User: The target is a peptidoglycan-binding domain-containing protein from Actinophytocola sp., and the binder is a nanobody, with each chain numbered straight through from its first residue.
Target sequence: MADEPDLELGASSEWVSYLQQMLNHHYGQLVVEEHGSYDEATASAVAHFRQQNGLPEGEHVDFVFWDALLGR
Starting binder sequence: QVQLQESGGGLVQAGGSLRLSCAASGSISDNYVMTWYRQAPGKQREWVATMLSEDIKTYASSVEGRFTLSRDNAKNTVYLQMNSLKPEDTAVYYCNLYQRKESYWGQGTQVTVSS

In silico complex, binder last:
């Protein structure tokens, strides 16, 4: 789990699908499709998570984002 | 307790527009999330769009560019503007309010798009 990659708009991978699943679990309802493509909805959900958790503003996923999302 | 009431559904021709409302009453937090789902006969319930905040909204790919969320803060009401409607948008539309780790559901409003 320490190997979670940076992700951003336009990425496609199983890691993007995992991100989308974890975002939906965090919010307790669907906020994105879990299709493995980092789309505009995914970017928006990431931005909101950053705002709510006091992270630097952005639409990207980095090390600090993963730590906050996964409760580490 | 929280109560939700959807409204604004109806029958419309393909290419037309409707605006749905989801009005919330009761003990509403400052930090709620409101989501639209829809369910057509014989199909699983489908995510449509989520209002994460006044400024941040997410949409399913099937409705992106056609549906728009907005909200009236004074009325605790979220709106779904549905443009360029297609027969495949025909469904019962439900709103969900999520706050304090609990979900609340409305009773649904029927949208029927005829070709």
């Amino acid at each position: 789990m320490a190997d979670e990659p940076d992700l951003e708009l336009g990425a496609s991978s199983e890691w993007v699908s995992y991100l989308q699943q974890m975002l939906n679990h965090h919010y307790g309802q669907l906020v994105v499709e879990e299709h493995g493509s980092y789309d505009e909805a995914t970017a928006s959900a990431v931005a909101h998570f950053r705002q709510q958790n006091g992270l630097p503003e952005g639409e990207h996923v980095d090390f600090v984002f993963w730590d906050a999302l996964l409760g580490r | 307790q929280v109560q939700l009431q959807e409204s604004g559904g109806g029958l419309v021709q393909a290419g037309g527009s409707l605006r749905l409302s989801c009005a919330a009453s009761g003990s509403i937090s400052d930090n709620y999330v409101m989501t639209w789902y829809r369910q057509a006969p014989g199909k699983q319930r489908e995510w449509v769009a989520t209002m994460l905040s006044e400024d941040i909204k997410t949409y399913a790919s099937s409705v992106e560019g056609r549906f728009t969320l907005s909200r009236d803060n004074a009325k605790n009401t979220v709106y779904l503007q549905m443009n360029s409607l297609k027969p495949e948008d025909t469904a019962v539309y439900y709103c969900n309010l999520y706050q304090r780790k609990e979900s609340y559901w409305g009773q649904g409003t029927q949208v029927t798009v005829s070709s």
Every structure here is a computed model, and every effect on binding is an estimate from such models that no experiment has tested. The first trial makes two mutations in the binder, Thr35→Lys in CDR1 and Ser53→Asp in CDR2. Thr35 hydrogen-bonds to the target's Gln29, while Ser53 only grazes the target's His48. Is the pair expected to be affinity-enhancing or affinity-reducing?

Model: Expected to be reducing, and by a large margin, so the starting design remains the current lead. The model no longer finds a dependable placement for the binder, which leaves no new contacts to read. Lys35 is longer than threonine and positively charged, and Asp53 adds a negative charge. Either could upset a fit built around small, neutral side chains, but the trial can't say which matters more.

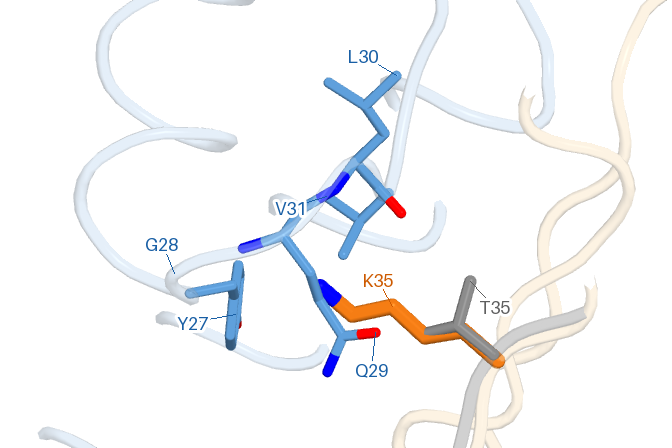
Binder mutation Thr35→Lys near target residues Tyr27, Gln29 and Leu30, with the old side chain in gray, the new one in orange and the target's residues in blue. In every panel, a dashed line is a polar contact in that particular model; the description keeps to bonds found in a majority of the models.

User: The next trial starts again from that lead, with Leu52→Thr in CDR2 and Asn96→Leu in CDR3. Leu52 packs against the target's Tyr27, Ala45 and His48, and its backbone hydrogen-bonds to His48. Asn96 makes only slight contact with Gln29. Does this pair disrupt the binder's association with the target?

Model: Yes, association is predicted to be badly disrupted, and the lead doesn't change. Again the modelled complex has no trustworthy arrangement. Thr52 is smaller and more polar than leucine, so it probably fills the space beside Tyr27 and Ala45 less well. Leu96, meanwhile, puts a nonpolar side chain near a polar glutamine. The two effects can't be separated here.

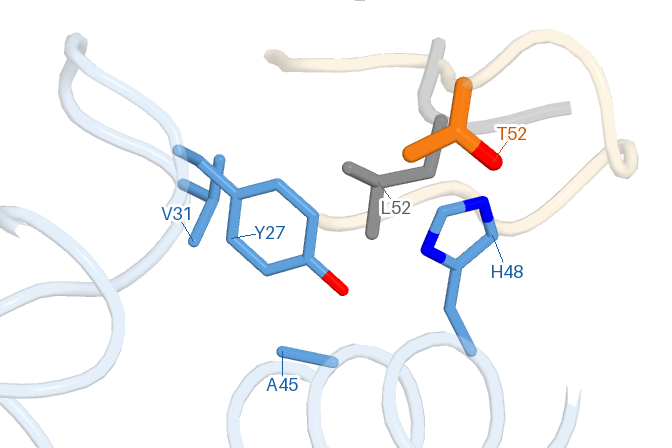
Binder mutation Leu52→Thr beside target residues Tyr27, Ala45 and His48.

User: Now Val33→Leu in CDR1 together with Ser53→Val in CDR2. Val33 lightly touches Gln29, and Ser53 has that same slight contact with His48. How does the pair alter the way the binder recognises the target?

Model: Recognition is predicted to worsen severely, so neither mutation is kept. No reliable pose comes out of the model. The old contacts were so slight that they don't explain a loss of this size. One can note that Val53 swaps a polar side chain for a nonpolar one, but blame can't be assigned within the pair.

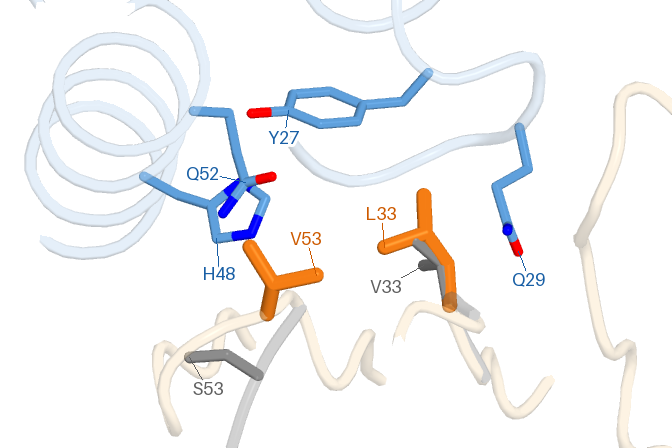
Binder mutations Val33→Leu and Ser53→Val, with target residues Tyr27, Gln29 and His48.

User: Leu52 comes up again, this time alone, as Leu52→Phe. The old residue is the one packed on Tyr27, Ala45 and His48. Is this likely to be harmful to binding?

Model: Yes, likely very harmful, and leucine stays in the lead. The model can't place the binder with any certainty. Phenylalanine is still nonpolar, so greasiness alone isn't enough at this position. Its larger, flat ring probably suits a space filled by leucine poorly.

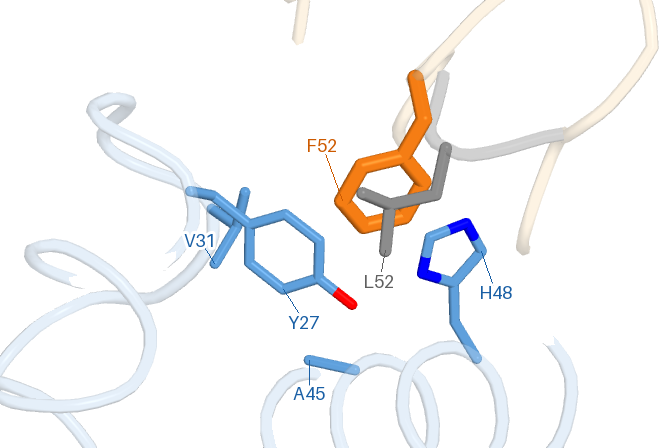
Binder mutation Leu52→Phe beside target residues Tyr27, Ala45 and His48.

User: Back to CDR1, with Val33→Gly on its own. Val33 has only that light touch on Gln29. What's the verdict?

Model: Unfavourable, with much weaker binding predicted. Valine is retained, and the variant's position on the target is left unresolved. Glycine has no side chain beyond a hydrogen, so the likely loss is nonpolar bulk. Still, a drop this large is more than such a faint contact would suggest.

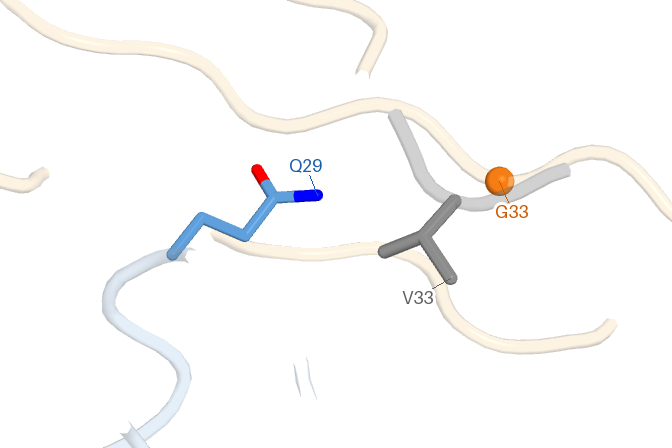
Binder mutation Val33→Gly near target residue Gln29.

User: Next comes a pair, Ile56→Pro in CDR2 and Tyr98→Val in CDR3. Ile56 packs on the target's Ser44 and His48, and Tyr98 packs on Tyr27 and Gly28. Is the variant a stronger binder than the current lead?

Model: No, it is predicted to be far weaker, and both mutations are dropped. The model offers no convincing bound arrangement. Proline is rigid and smaller than isoleucine, while valine lacks tyrosine's aromatic ring. Either change might be at fault, or both.

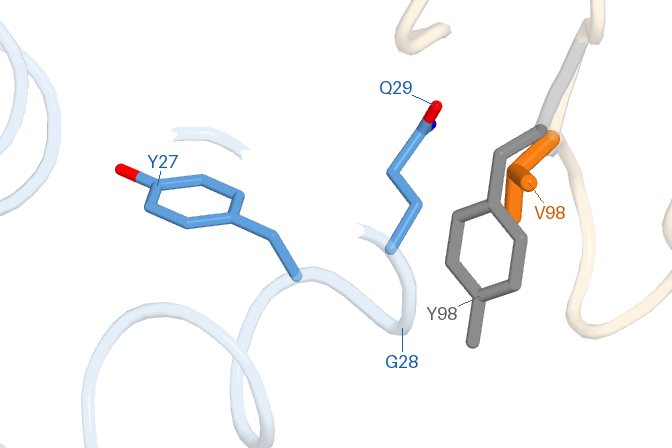
Binder mutation Tyr98→Val near target residues Tyr27, Gly28 and Gln29.

User: Val33 again, now as Val33→Ala. The starting contact is the same slight one with Gln29. Is it expected to be affinity-enhancing or affinity-reducing?

Model: Expected to be strongly reducing, so Val33 stays. As with glycine, the modelled pose can't be relied on. Alanine keeps a small nonpolar group but is still smaller than valine, which fits the inference that this position needs more bulk than either provides.

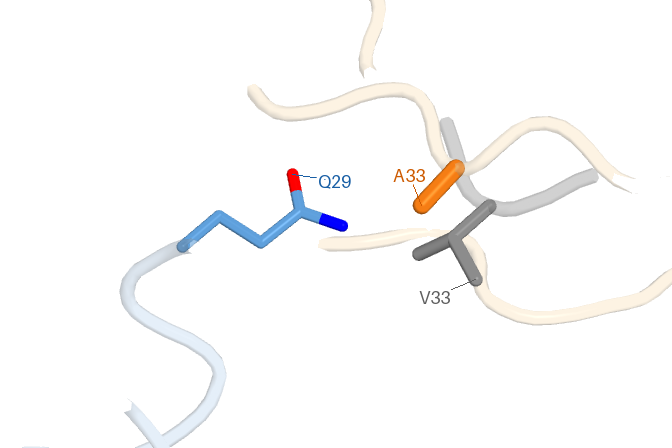
Binder mutation Val33→Ala near target residue Gln29.

User: Ile56→Pro returns with a different partner, Tyr98→Phe. Ile56 still sits on Ser44 and His48, and Tyr98 on Tyr27 and Gly28. Does this pair disrupt the binder's association with the target?

Model: Yes, a severe disruption is predicted, and the lead is unchanged. The binder's placement is uncertain once more. Phenylalanine keeps the aromatic ring and loses only the hydroxyl, so a missing ring can't account for this result. Pro56 is common to both failed pairs and is a natural suspect, but it hasn't been tried alone.

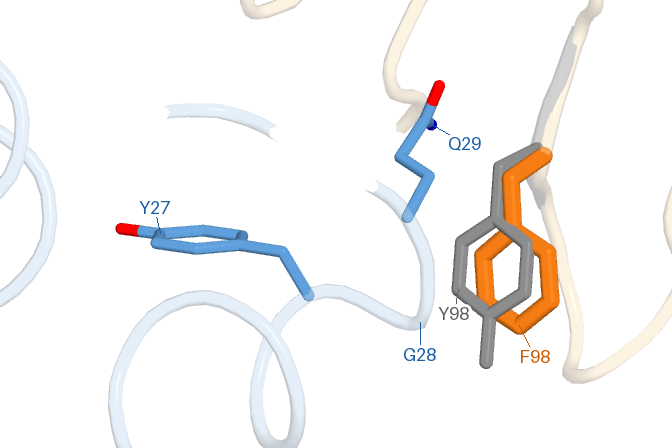
Binder mutation Tyr98→Phe near target residues Tyr27, Gly28 and Gln29.

User: Position 56 now gets a single mutation, Ile56→Arg, replacing the isoleucine that packs on Ser44 and His48. How does it alter the way the binder recognises the target?

Model: Recognition is predicted to worsen clearly, so Ile56 is kept. The model gives no firm pose to inspect. Arginine is long and positively charged where a compact nonpolar side chain had been, and that mismatch is the likely problem.

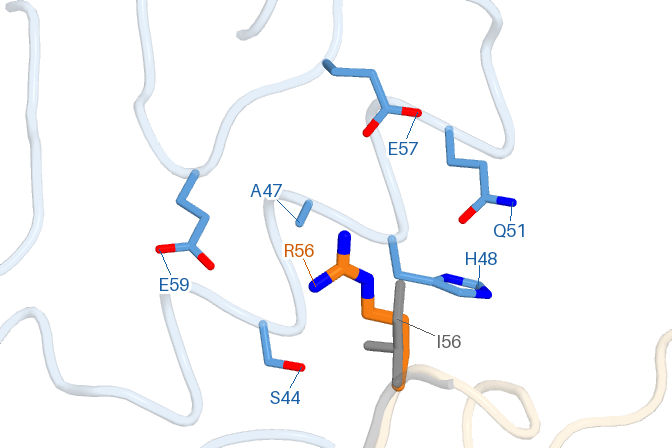
Binder mutation Ile56→Arg near target residues Ser44, Ala47, His48 and Gln51.

User: Still in CDR2, the next trial is Thr58→Asp. Thr58's side chain hydrogen-bonds to the backbone of the target's Val31 and packs on Ala41. Is the change likely to be harmful to binding?

Model: Yes, likely harmful, and heavily so; threonine remains. The complex can't be modelled with assurance. Aspartate puts a negative charge beside nonpolar Ala41, whose neighbour in sequence is the acidic Glu40, so charge is the probable objection.

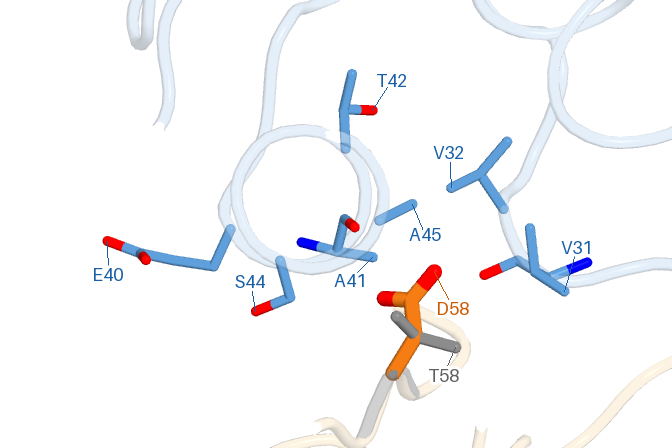
Binder mutation Thr58→Asp near target residues Val31, Glu40 and Ala41.

User: A gentler-looking one follows, Thr50→Ser in CDR2. The side chain of Thr50 hydrogen-bonds to the backbone of Leu30 and packs on Val31. What's the verdict?

Model: Unfavourable, with far weaker binding predicted, so Thr50 stays. No settled pose emerges. Serine keeps the hydroxyl but lacks threonine's methyl group, so lost packing on Val31 is the likely cost, though the size of the drop is surprising for so small a change.

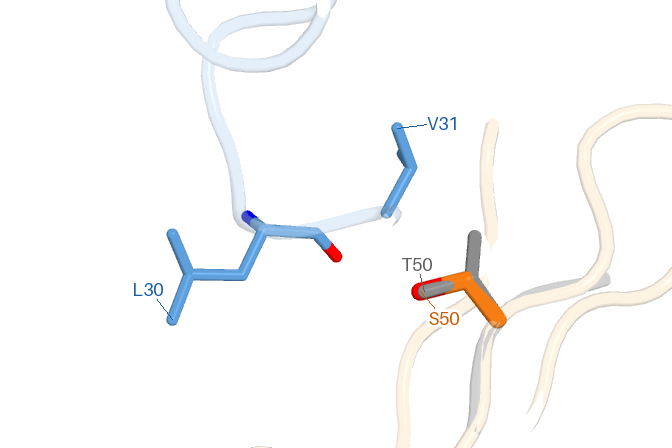
Binder mutation Thr50→Ser near target residues Leu30 and Val31.

User: Position 33 once more, with Val33→Ile. The valine in the lead just brushes Gln29. Is the variant a stronger binder than the current lead?

Model: Yes, it is predicted to be stronger, and Ile33 is carried forward in a new lead. Ile33 now packs properly on Gln29, and Tyr98 gains packing on Gln29 too. The extra nonpolar bulk is the likely reason, in line with the losses seen for glycine and alanine.

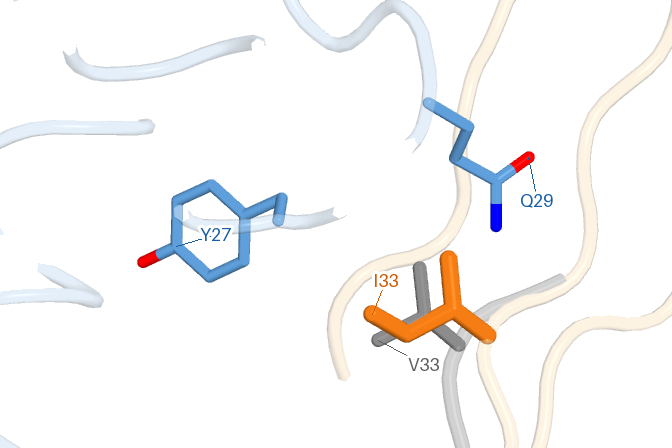
Binder mutation Val33→Ile near target residues Tyr27 and Gln29.

User: Building on Ile33, the next trial pairs Lys57→Asn in CDR2 with Arg100→Gly in CDR3. Lys57 makes slight contact with Ser44, and Arg100 has no steady contact with the target. Is the pair expected to be affinity-enhancing or affinity-reducing?

Model: Expected to be enhancing, so both mutations join the lead. Asn57 still only skims Ser44, and Gly100 touches nothing consistently. The gains lie elsewhere: Ile33 packs on Tyr27, while Tyr37 and Asn96 each form a hydrogen bond to Gln29. Perhaps the binder settles slightly differently once two positive charges are gone, but the contacts don't show how, or which mutation matters.

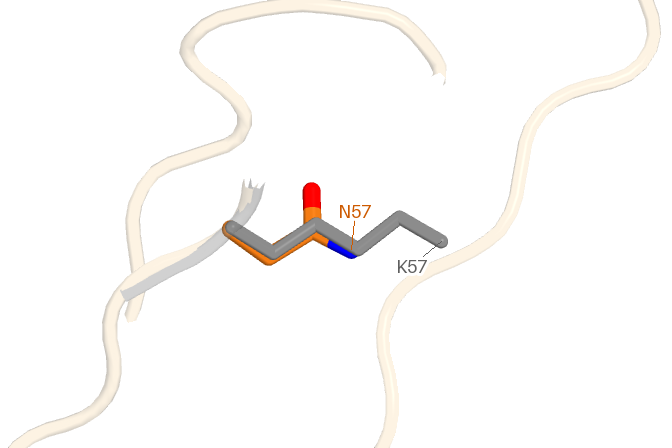
Binder mutation Lys57→Asn, with no target residue close enough to be drawn.

User: Now Tyr98→Gly in CDR3, alone. In this lead, Tyr98 packs on Gly28 and Gln29. Does the mutation disrupt the binder's association with the target?

Model: No, association is predicted to be promoted, and Gly98 enters the lead. Gly98 has no steady contact with the target, so packing is given up and nothing visible replaces it. The contacts don't explain the gain. At most, they suggest that the bulky aromatic ring isn't needed here.

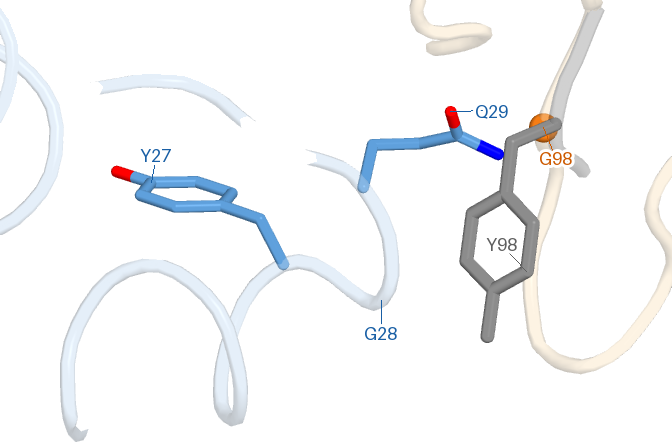
Binder mutation Tyr98→Gly near target residues Tyr27, Gly28 and Gln29.

User: From that lead, two CDR1 mutations are made together, Ile33→Pro and Thr35→Leu. Ile33 packs on Tyr27, and Thr35 hydrogen-bonds to Gln29. How do they alter the way the binder recognises the target?

Model: Recognition is predicted to worsen, so both are left out. Pro33 and Leu35 each pack on Gln29. Thr58 gains packing on Val31, and the binder's Glu64 now packs on the target's Glu40, but Tyr37 loses its hydrogen bonds to Gln29 and the Leu30 backbone, along with its packing on Leu30. Leucine's side chain can't hydrogen-bond as threonine's does, a likely part of the cost, though the pair can't be split.

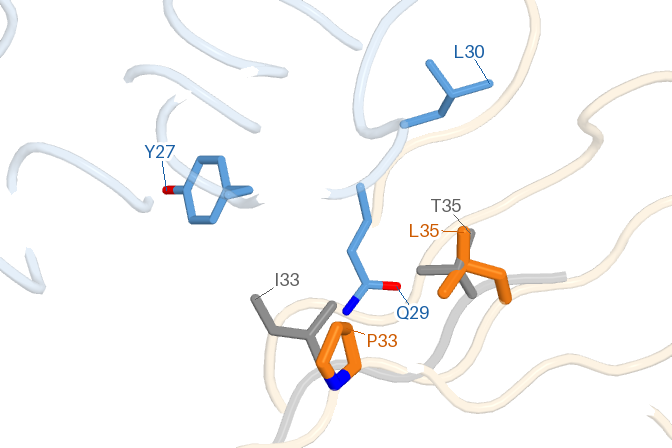
Binder mutations Ile33→Pro and Thr35→Leu near target residues Tyr27, Gln29 and Leu30.

User: Ile56→Arg is tried again, this time in the improved lead, where Ile56 still packs on Ser44 and His48. Is it likely to be harmful to binding?

Model: Yes, likely harmful, and Ile56 is kept. Here the new contacts can be read: Arg56 packs on Ala47 and His48, and Asn57's backbone gains a hydrogen bond to Ser44, but Leu52's backbone loses its hydrogen bond to His48. A long, charged side chain again seems a poor substitute for isoleucine.

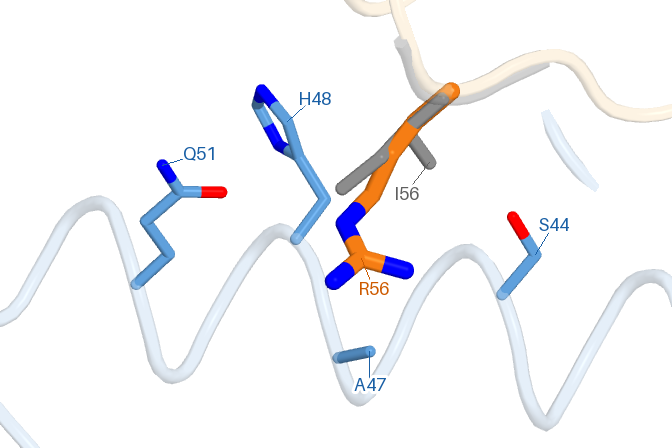
Binder mutation Ile56→Arg near target residues Ser44, Ala47, His48 and Gln51.

User: Which design is the overall best, then?

Model: The lead that carries Val33→Ile, Lys57→Asn, Tyr98→Gly and Arg100→Gly. It is predicted to bind far better than the starting design, through an interface modelled with confidence.
Final binder sequence: QVQLQESGGGLVQAGGSLRLSCAASGSISDNYIMTWYRQAPGKQREWVATMLSEDINTYASSVEGRFTLSRDNAKNTVYLQMNSLKPEDTAVYYCNLGQGKESYWGQGTQVTVSS

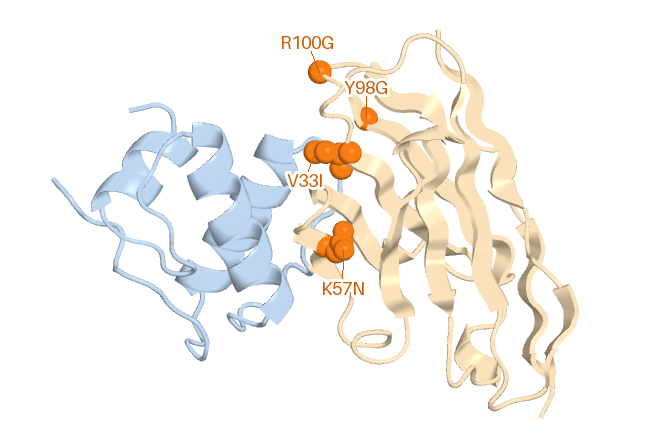
The whole final complex, with the target in pale blue, the binder in pale orange and the side chains that differ from the start as orange spheres.

User: So what does this target want from a binder?

Model: The predictions favor a compact, mostly uncharged surface, centred on CDR2 and supported by CDR1 and the framework. At position 52, leucine fills the space by Tyr27, Ala45 and His48; phenylalanine alone fails there, and threonine fails in a pair. Position 56 favors isoleucine against Ser44 and His48. Arginine is worse in both backgrounds, and proline is doubtful, having been tried only in pairs.

Positions 50 and 58 favor threonine, which combines a hydrogen bond to the target's backbone with a little packing. Serine at 50 and aspartate at 58 are both predicted to cost a great deal. Threonine at 35 holds Gln29, and lysine and leucine both fare worse there, though each came with a second mutation.

Position 33 favors isoleucine over valine, with glycine and alanine much too small. Leucine and proline also lose there, but only in company. In CDR3, Asn96 hydrogen-bonds to Gln29 in the final model, while position 98 does well with glycine. The benefit of Asn57 and Gly100 belongs to the pair.

The framework matters too: Tyr37 and Trp47 grip the stretch from Gln29 to Glu33, and Ser61 hydrogen-bonds to Glu33. None of these three was varied, so keeping them is a sensible default rather than a tested lesson. What the predictions advise against is added charge at 56 or 58, and trimming or overfilling the snug positions at 33, 50 and 52.